Substitutions in a minibinder against a bacterial acetyltransferase

The starting design was a helical minibinder of 82 residues, lying with its second, third and fourth helices against a GCN5-related N-acetyltransferase from Desulfocurvibacter africanus. Every structure and outcome described here reflects how a predictive model saw the interface, and none came from the bench.

Target sequence: MKIRPYTAEDAQEVLRIWYDASLISHDFVPAEFWEAERENIITIYVPLAETWVAEDAGRVVGFMALIQHVLGGLFVDPAHQGRGIGTALVEFAKARKGPLEVDVFTQNAGARSFYEKRGFRLRNETIHGPTGCPQLTMVMDQ

Starting design: MSRRGRPLTEEELKEAFREAMREIRRYRREGDMERLMRVLEDFAVEAHRLGDAALAKVFEEVDPDDVEEFLEVLKELKERRR

The binder's second helix lay across target Ile67 and Gln68, its third met target Ile44 and Tyr45, and its fourth reached target Pro47 and Leu48. Each mutant was made from the best design so far, the parent, and compared with it. All substitutions were in the binder.

We began with Val45→Gly/Asp52→Phe. The valine had rested on target Ile67 and Gln68, and the aspartate had lain against target Tyr45, hydrogen-bonding to it through the backbone. Predicted affinity decreased sharply, and the model could not place the mutant reliably. Glycine removes a packing surface and tends to loosen a helix, while phenylalanine demands room, so either could have been responsible.

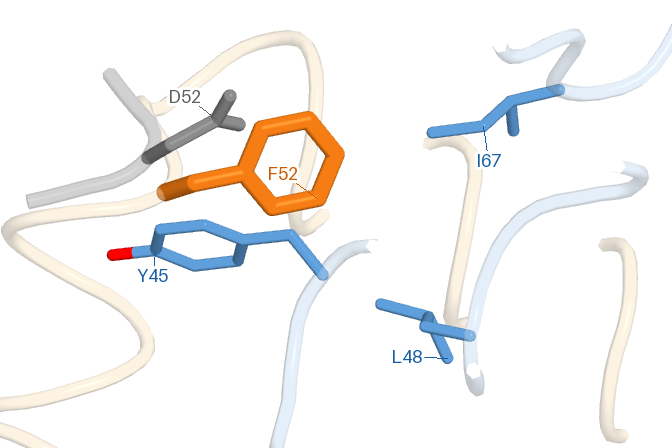
Asp52→Phe near target Tyr45, Leu48 and Ile67, with the old side chain gray, the new one orange and target residues blue. Here and below, any dashes link polar atoms that lie close in one sampled model; the description keeps to bonds found in a majority of the models.

In Phe59→Ile/Leu74→Phe, the original residues had covered target Ile44 and Leu48, respectively. This mutant badly underperformed in silico and had no dependable pose. Both positions stayed hydrophobic, which suggested that shape mattered as well.

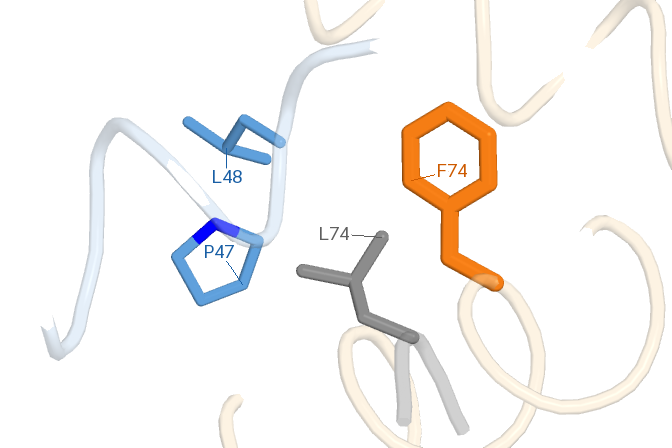
Leu74→Phe beside target Pro47 and Leu48.

Leu55→Ile/Leu74→Val changed two leucines, the first in contact with target Ile44 and the second with target Leu48. Predicted affinity decreased, and the binding arrangement was uncertain. Both replacements branch at the beta carbon, which suits helices less well, and valine may also have lacked the reach.

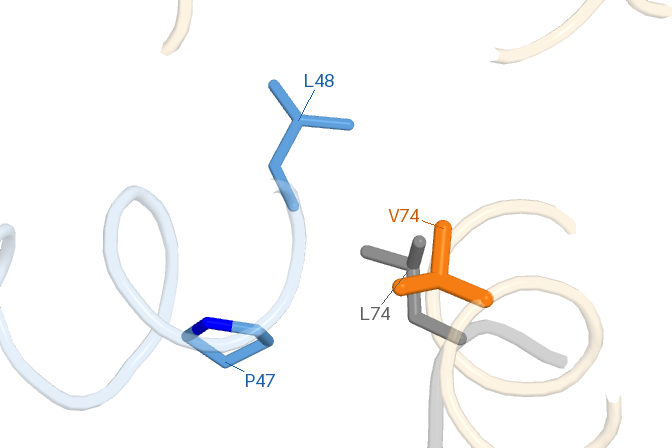
Leu74→Val beside target Pro47 and Leu48.

Next came Arg49→Leu/Arg82→Lys. Binder Arg49 had only grazed target Glu101, while the terminal Arg82 had hydrogen-bonded to the backbone of target Tyr6. The mutant underperformed by a wide margin in silico, with no trustworthy placement. Losing a positive charge near a glutamate might have hurt, but these peripheral contacts hardly explained so large an effect.

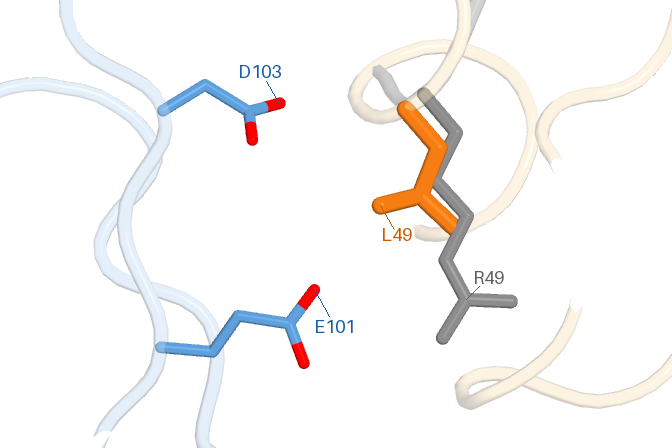
Arg49→Leu near target Glu101 and Asp103.

His48→Asn/Leu55→Tyr replaced a histidine lying against target Ile67 and Gly72, along with the leucine on target Ile44. There was a steep decrease in predicted affinity, and no convincing complex emerged. Asparagine lacks the broad face of the histidine ring, and tyrosine may have crowded the third helix.

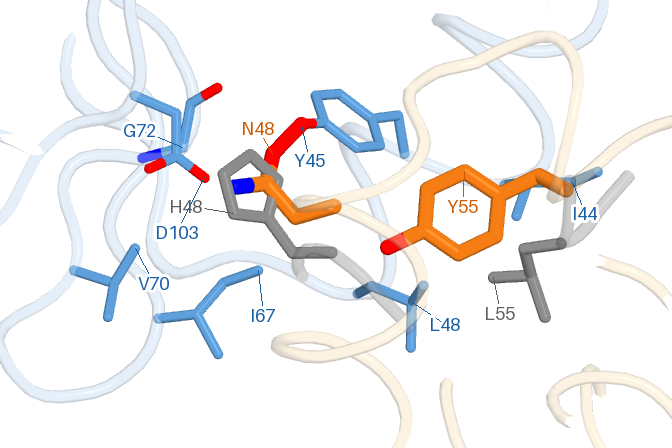
His48→Asn/Leu55→Tyr among target Ile44, Tyr45, Leu48, Ile67 and Gly72.

With the starting design still the parent, we came to Val45→Leu/Leu71→Met. The valine had touched target Ile67 and Gln68, whereas the leucine had just brushed target Thr43. This mutant outperformed in silico and became the parent. Binder Leu45 now reached target Val70, and binder Met71 lightly touched target Thr43, Ile44 and Pro47, although binder Lys78 stopped packing on that proline. Leucine's extra reach into a hydrophobic strand was a plausible reason, but the methionine could have contributed.

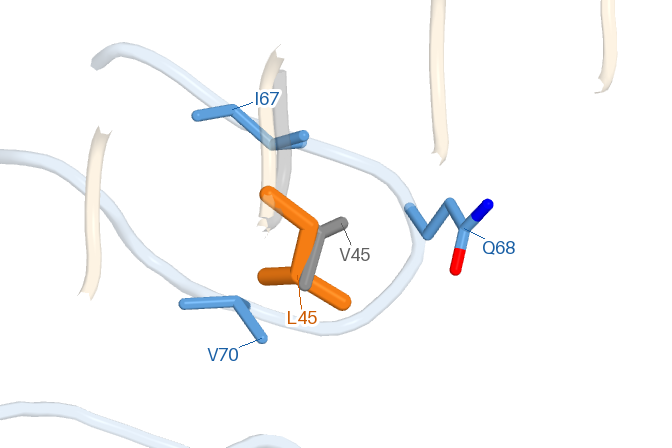
Val45→Leu beside target Ile67, Gln68 and Val70.

Ala53→Gln/Leu55→Ala altered the third helix. The alanine had sat against target Phe33, Glu37 and Pro130, with a backbone hydrogen bond to target Tyr45, and the leucine had covered target Ile44. Predicted affinity increased, and both substitutions were carried forward. Binder Gln53 packed on target Glu37 and Pro130, while binder Ala55 only skimmed target Ile44 and Leu48. Binder Asp52 lost its backbone bond to target Tyr45, and binder Glu41 came close to the like-charged target Glu50. These contacts did not readily explain the gain, though a polar residue may have suited the neighboring glutamate, and less bulk may have let the helix settle.

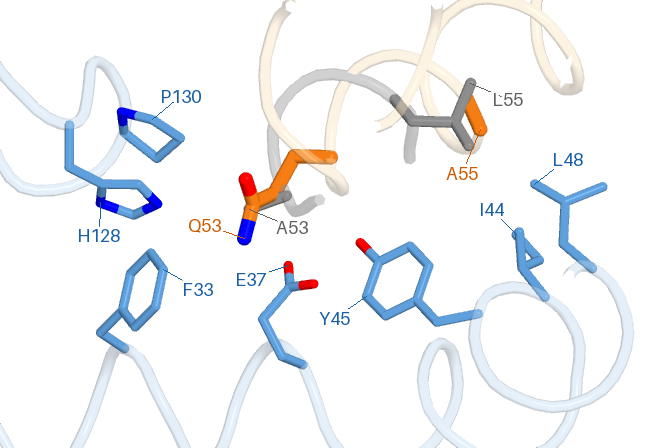
Ala53→Gln/Leu55→Ala near target Phe33, Glu37, Ile44, Tyr45 and Pro130.

In Leu45→Gln/Leu74→Ile, the first leucine had been seated on target Ile67 and Val70 in the current parent, and the second on target Leu48. The mutant heavily underperformed in silico and could not be positioned with confidence. An amide is probably a poor partner for two aliphatic side chains, and isoleucine's different branching may have added to the cost.

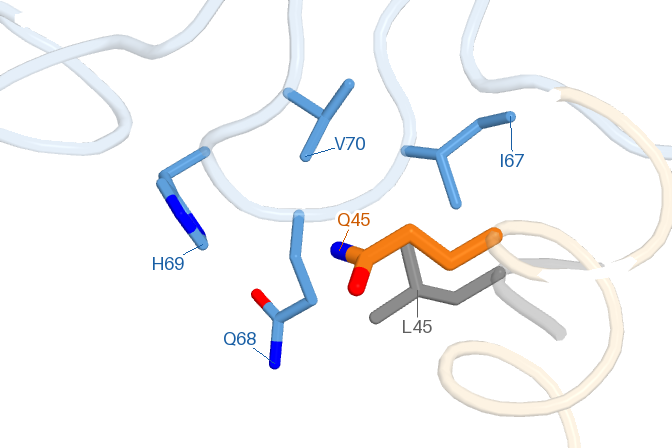
Leu45→Gln beside target Ile67, Gln68 and Val70.

Gln53→Leu/Ala55→Val revisited the glutamine on target Glu37 and Pro130 and the alanine at the edge of target Ile44 and Leu48. Predicted affinity decreased. Yet binder Leu53 packed on target Phe33, Glu37 and Tyr45, with a backbone hydrogen bond to the tyrosine, and binder Val55 met target Ile44 and Tyr45. Binder His48 also gained a hydrogen bond to target Asp103. The added contacts left the loss unexplained; perhaps leucine shielded the glutamate from water, or valine fitted the helix poorly.

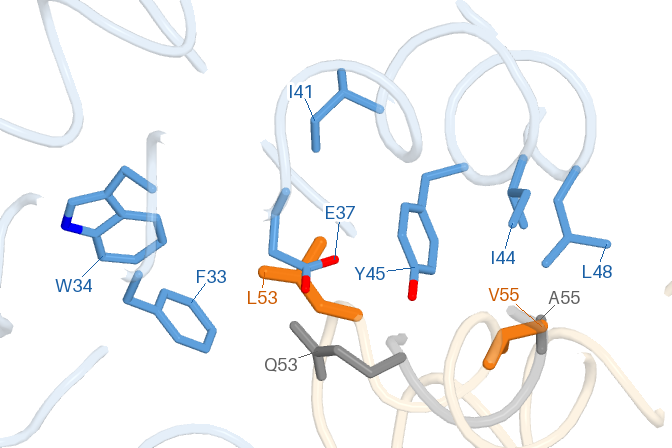
Gln53→Leu/Ala55→Val near target Phe33, Glu37, Ile44 and Tyr45.

Glu41→Thr/Ala44→Leu replaced a glutamate that lay on target Gln68, near target Glu50, and an alanine against target Leu48. The decrease in predicted affinity was large. Locally things looked attractive, since binder Thr41 hydrogen-bonded to target Gln68 and binder Leu44 touched target Leu48 and Ile67. However, binder Phe70 lost target Leu48, which binder Phe59 now contacted, and binder Met71 came away from target Pro47. The larger leucine may have wedged the fourth helix off the surface.

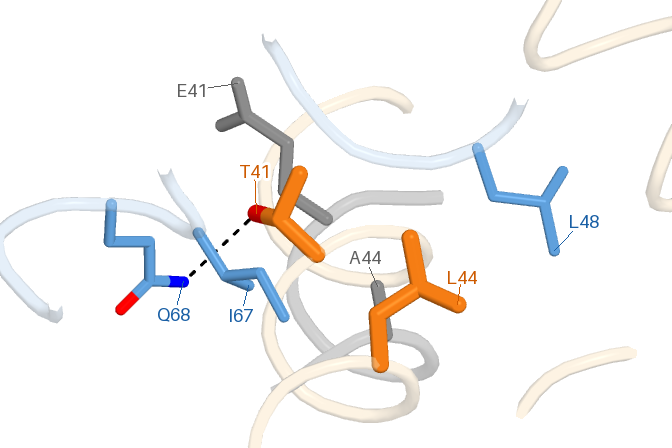
Glu41→Thr/Ala44→Leu beside target Leu48, Ile67 and Gln68.

Then came Met33→Glu/Asp52→Gly. The methionine had made no consistent contact with the target, and the aspartate had leaned on target Tyr45. The mutant outperformed in silico and took over as parent. Binder Glu33 likewise had no stable partner, but binder Gly52 restored the backbone hydrogen bond to target Tyr45. Binder Ala44 gained target Ile67 and binder Ala56 gained target Ile44, while binder Gln53 let go of target Pro130. Removing a side chain probably allowed the third helix to nestle closer, though an indirect effect of the glutamate could not be excluded.

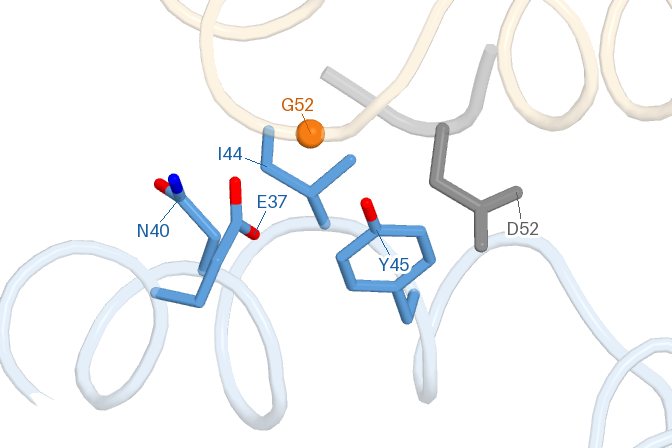
Asp52→Gly near target Glu37, Asn40, Ile44 and Tyr45.

Leu45→Ser/Phe70→Leu changed the leucine on target Ile67 and Val70 and the phenylalanine on target Leu48. Predicted affinity decreased greatly, leaving no reliable pose. Both side chains shrank and one became polar, which probably left hydrophobic target surface poorly covered.

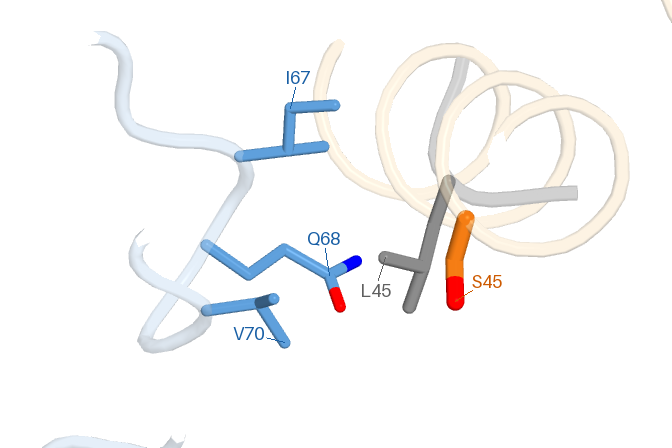
Leu45→Ser, laid onto the parent's pose, beside target Ile67, Gln68 and Val70.

Ala47→Leu/Ala55→Tyr enlarged two alanines that had scarcely touched target Leu48 and Ile44, respectively. The mutant underperformed in silico. Binder Leu47 reached target Leu48, and binder Tyr55 packed on target Ile44 and Tyr45 and hydrogen-bonded to target Glu37. But binder Gly52 lost its backbone bond to target Tyr45, and binder Gln53 exchanged its packing and hydrogen bond with target Glu37 for a backbone bond to it. The added bulk seemed to displace interactions that had served better.

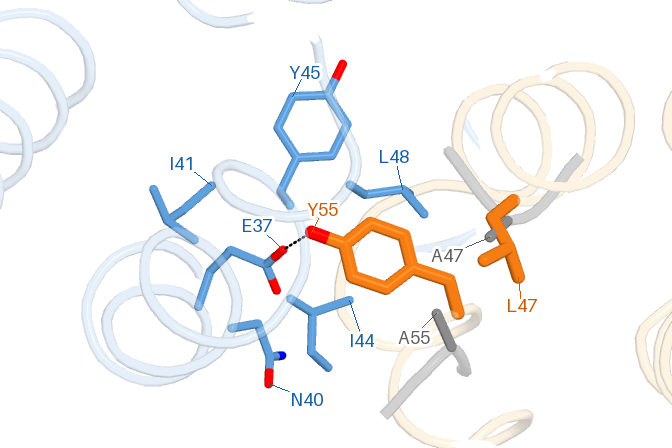
Ala47→Leu/Ala55→Tyr near target Glu37, Ile44, Tyr45 and Leu48.

In Gly52→Ala/Lys78→Glu, the glycine had supplied the backbone bond to target Tyr45, while the lysine had hydrogen-bonded to the backbone of target Pro47 and Ala49 and rested on the alanine. Predicted affinity decreased. Binder Ala52 touched target Asn40 instead, and binder Glu78 lay against target Glu50. A glutamate cannot donate hydrogen bonds to backbone carbonyls as lysine can, and the added methyl group may also have shifted the third helix.

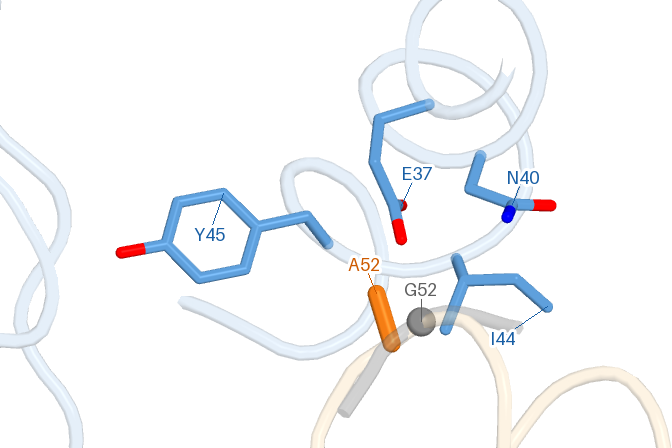
Gly52→Ala near target Glu37, Asn40, Ile44 and Tyr45.

Ala56→Met/Phe59→Arg replaced two residues that had both packed on target Ile44. This mutant underperformed severely in silico. Binder Met56 kept that contact, but binder Arg59 gave it up for a hydrogen bond to the backbone of target Thr43. An exposed polar bond was probably poor compensation for aromatic packing, and the methionine may have added crowding.

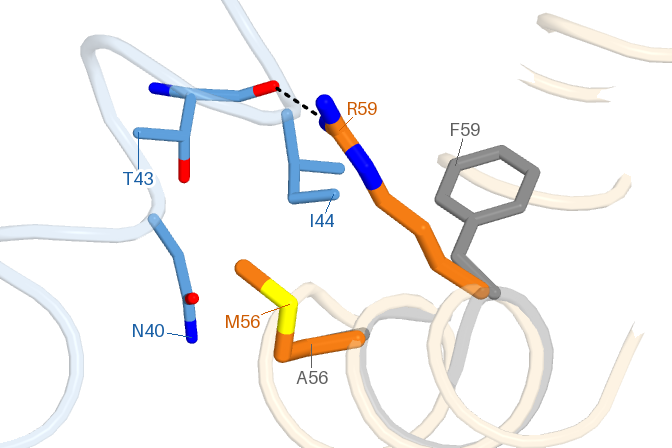
Ala56→Met/Phe59→Arg beside target Asn40, Thr43 and Ile44.

Leu45→Ile/Lys78→Glu changed the leucine on target Ile67 and Val70 and the lysine bonded to the backbone of target Pro47 and Ala49. Predicted affinity decreased steeply. Binder Ile45 touched target Ile67 and Gln68, as the original valine had, and missed target Val70. Binder Glu78 made only glancing contact with target Ala49 and Glu50. The loss exceeded that of the other mutant carrying this glutamate, hinting that leucine's shape mattered, although neither substitution was tested alone.

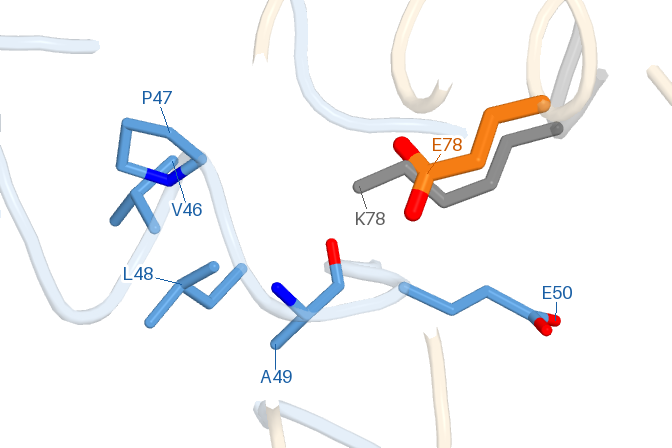
Lys78→Glu beside target Val46, Pro47, Ala49 and Glu50.

The best design overall therefore carried Met33→Glu/Val45→Leu/Asp52→Gly/Ala53→Gln/Leu55→Ala/Leu71→Met. It far outperformed the starting design in silico, and its interface was modelled with confidence.

Final design: MSRRGRPLTEEELKEAFREAMREIRRYRREGDEERLMRVLEDFALEAHRLGGQAAAKVFEEVDPDDVEEFMEVLKELKERRR

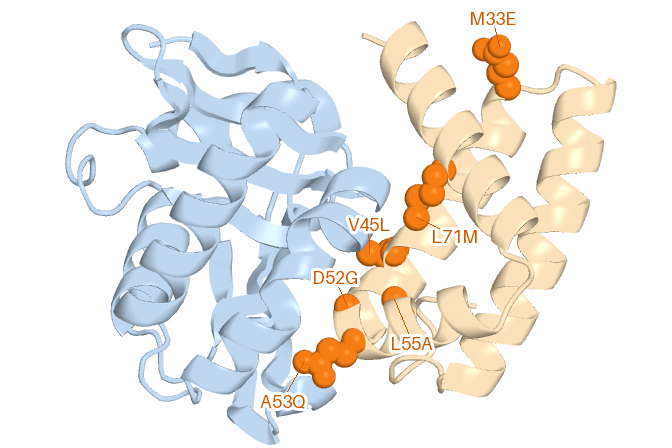
The final complex, with the target pale blue, the binder pale orange and the side chains that differ from the start as orange spheres.

What, then, did this target want? Substitutions always came in pairs, so each preference is an inference. The predictions favored a hydrophobic center, with binder Ala44, Phe70, Met71 and Leu74 around target Leu48, and binder Ala56 and Phe59 on target Ile44. On the target's strands, they favored binder Leu45 reaching Ile67 and Val70, and the ring of binder His48 against Ile67 and Gly72. They favored small residues at binder positions 44, 47, 52, 55 and 56, with the glycine at 52 offering its backbone to target Tyr45. Around the rim, the preferred design had hydrogen bonds from binder Gln53 to target Glu37, binder Asp42 to target Gln68, and binder Lys78 to the backbone of target Pro47 and Ala49.

The predictions argued against polar or beta-branched replacements for binder Leu45, reshaping binder Leu74, giving up the rings of binder Phe59 and Phe70, and putting an acid at binder position 78 beside target Glu50. They also argued against enlarging the small residues simply to add contacts, since the new contacts repeatedly came with lower predicted affinity.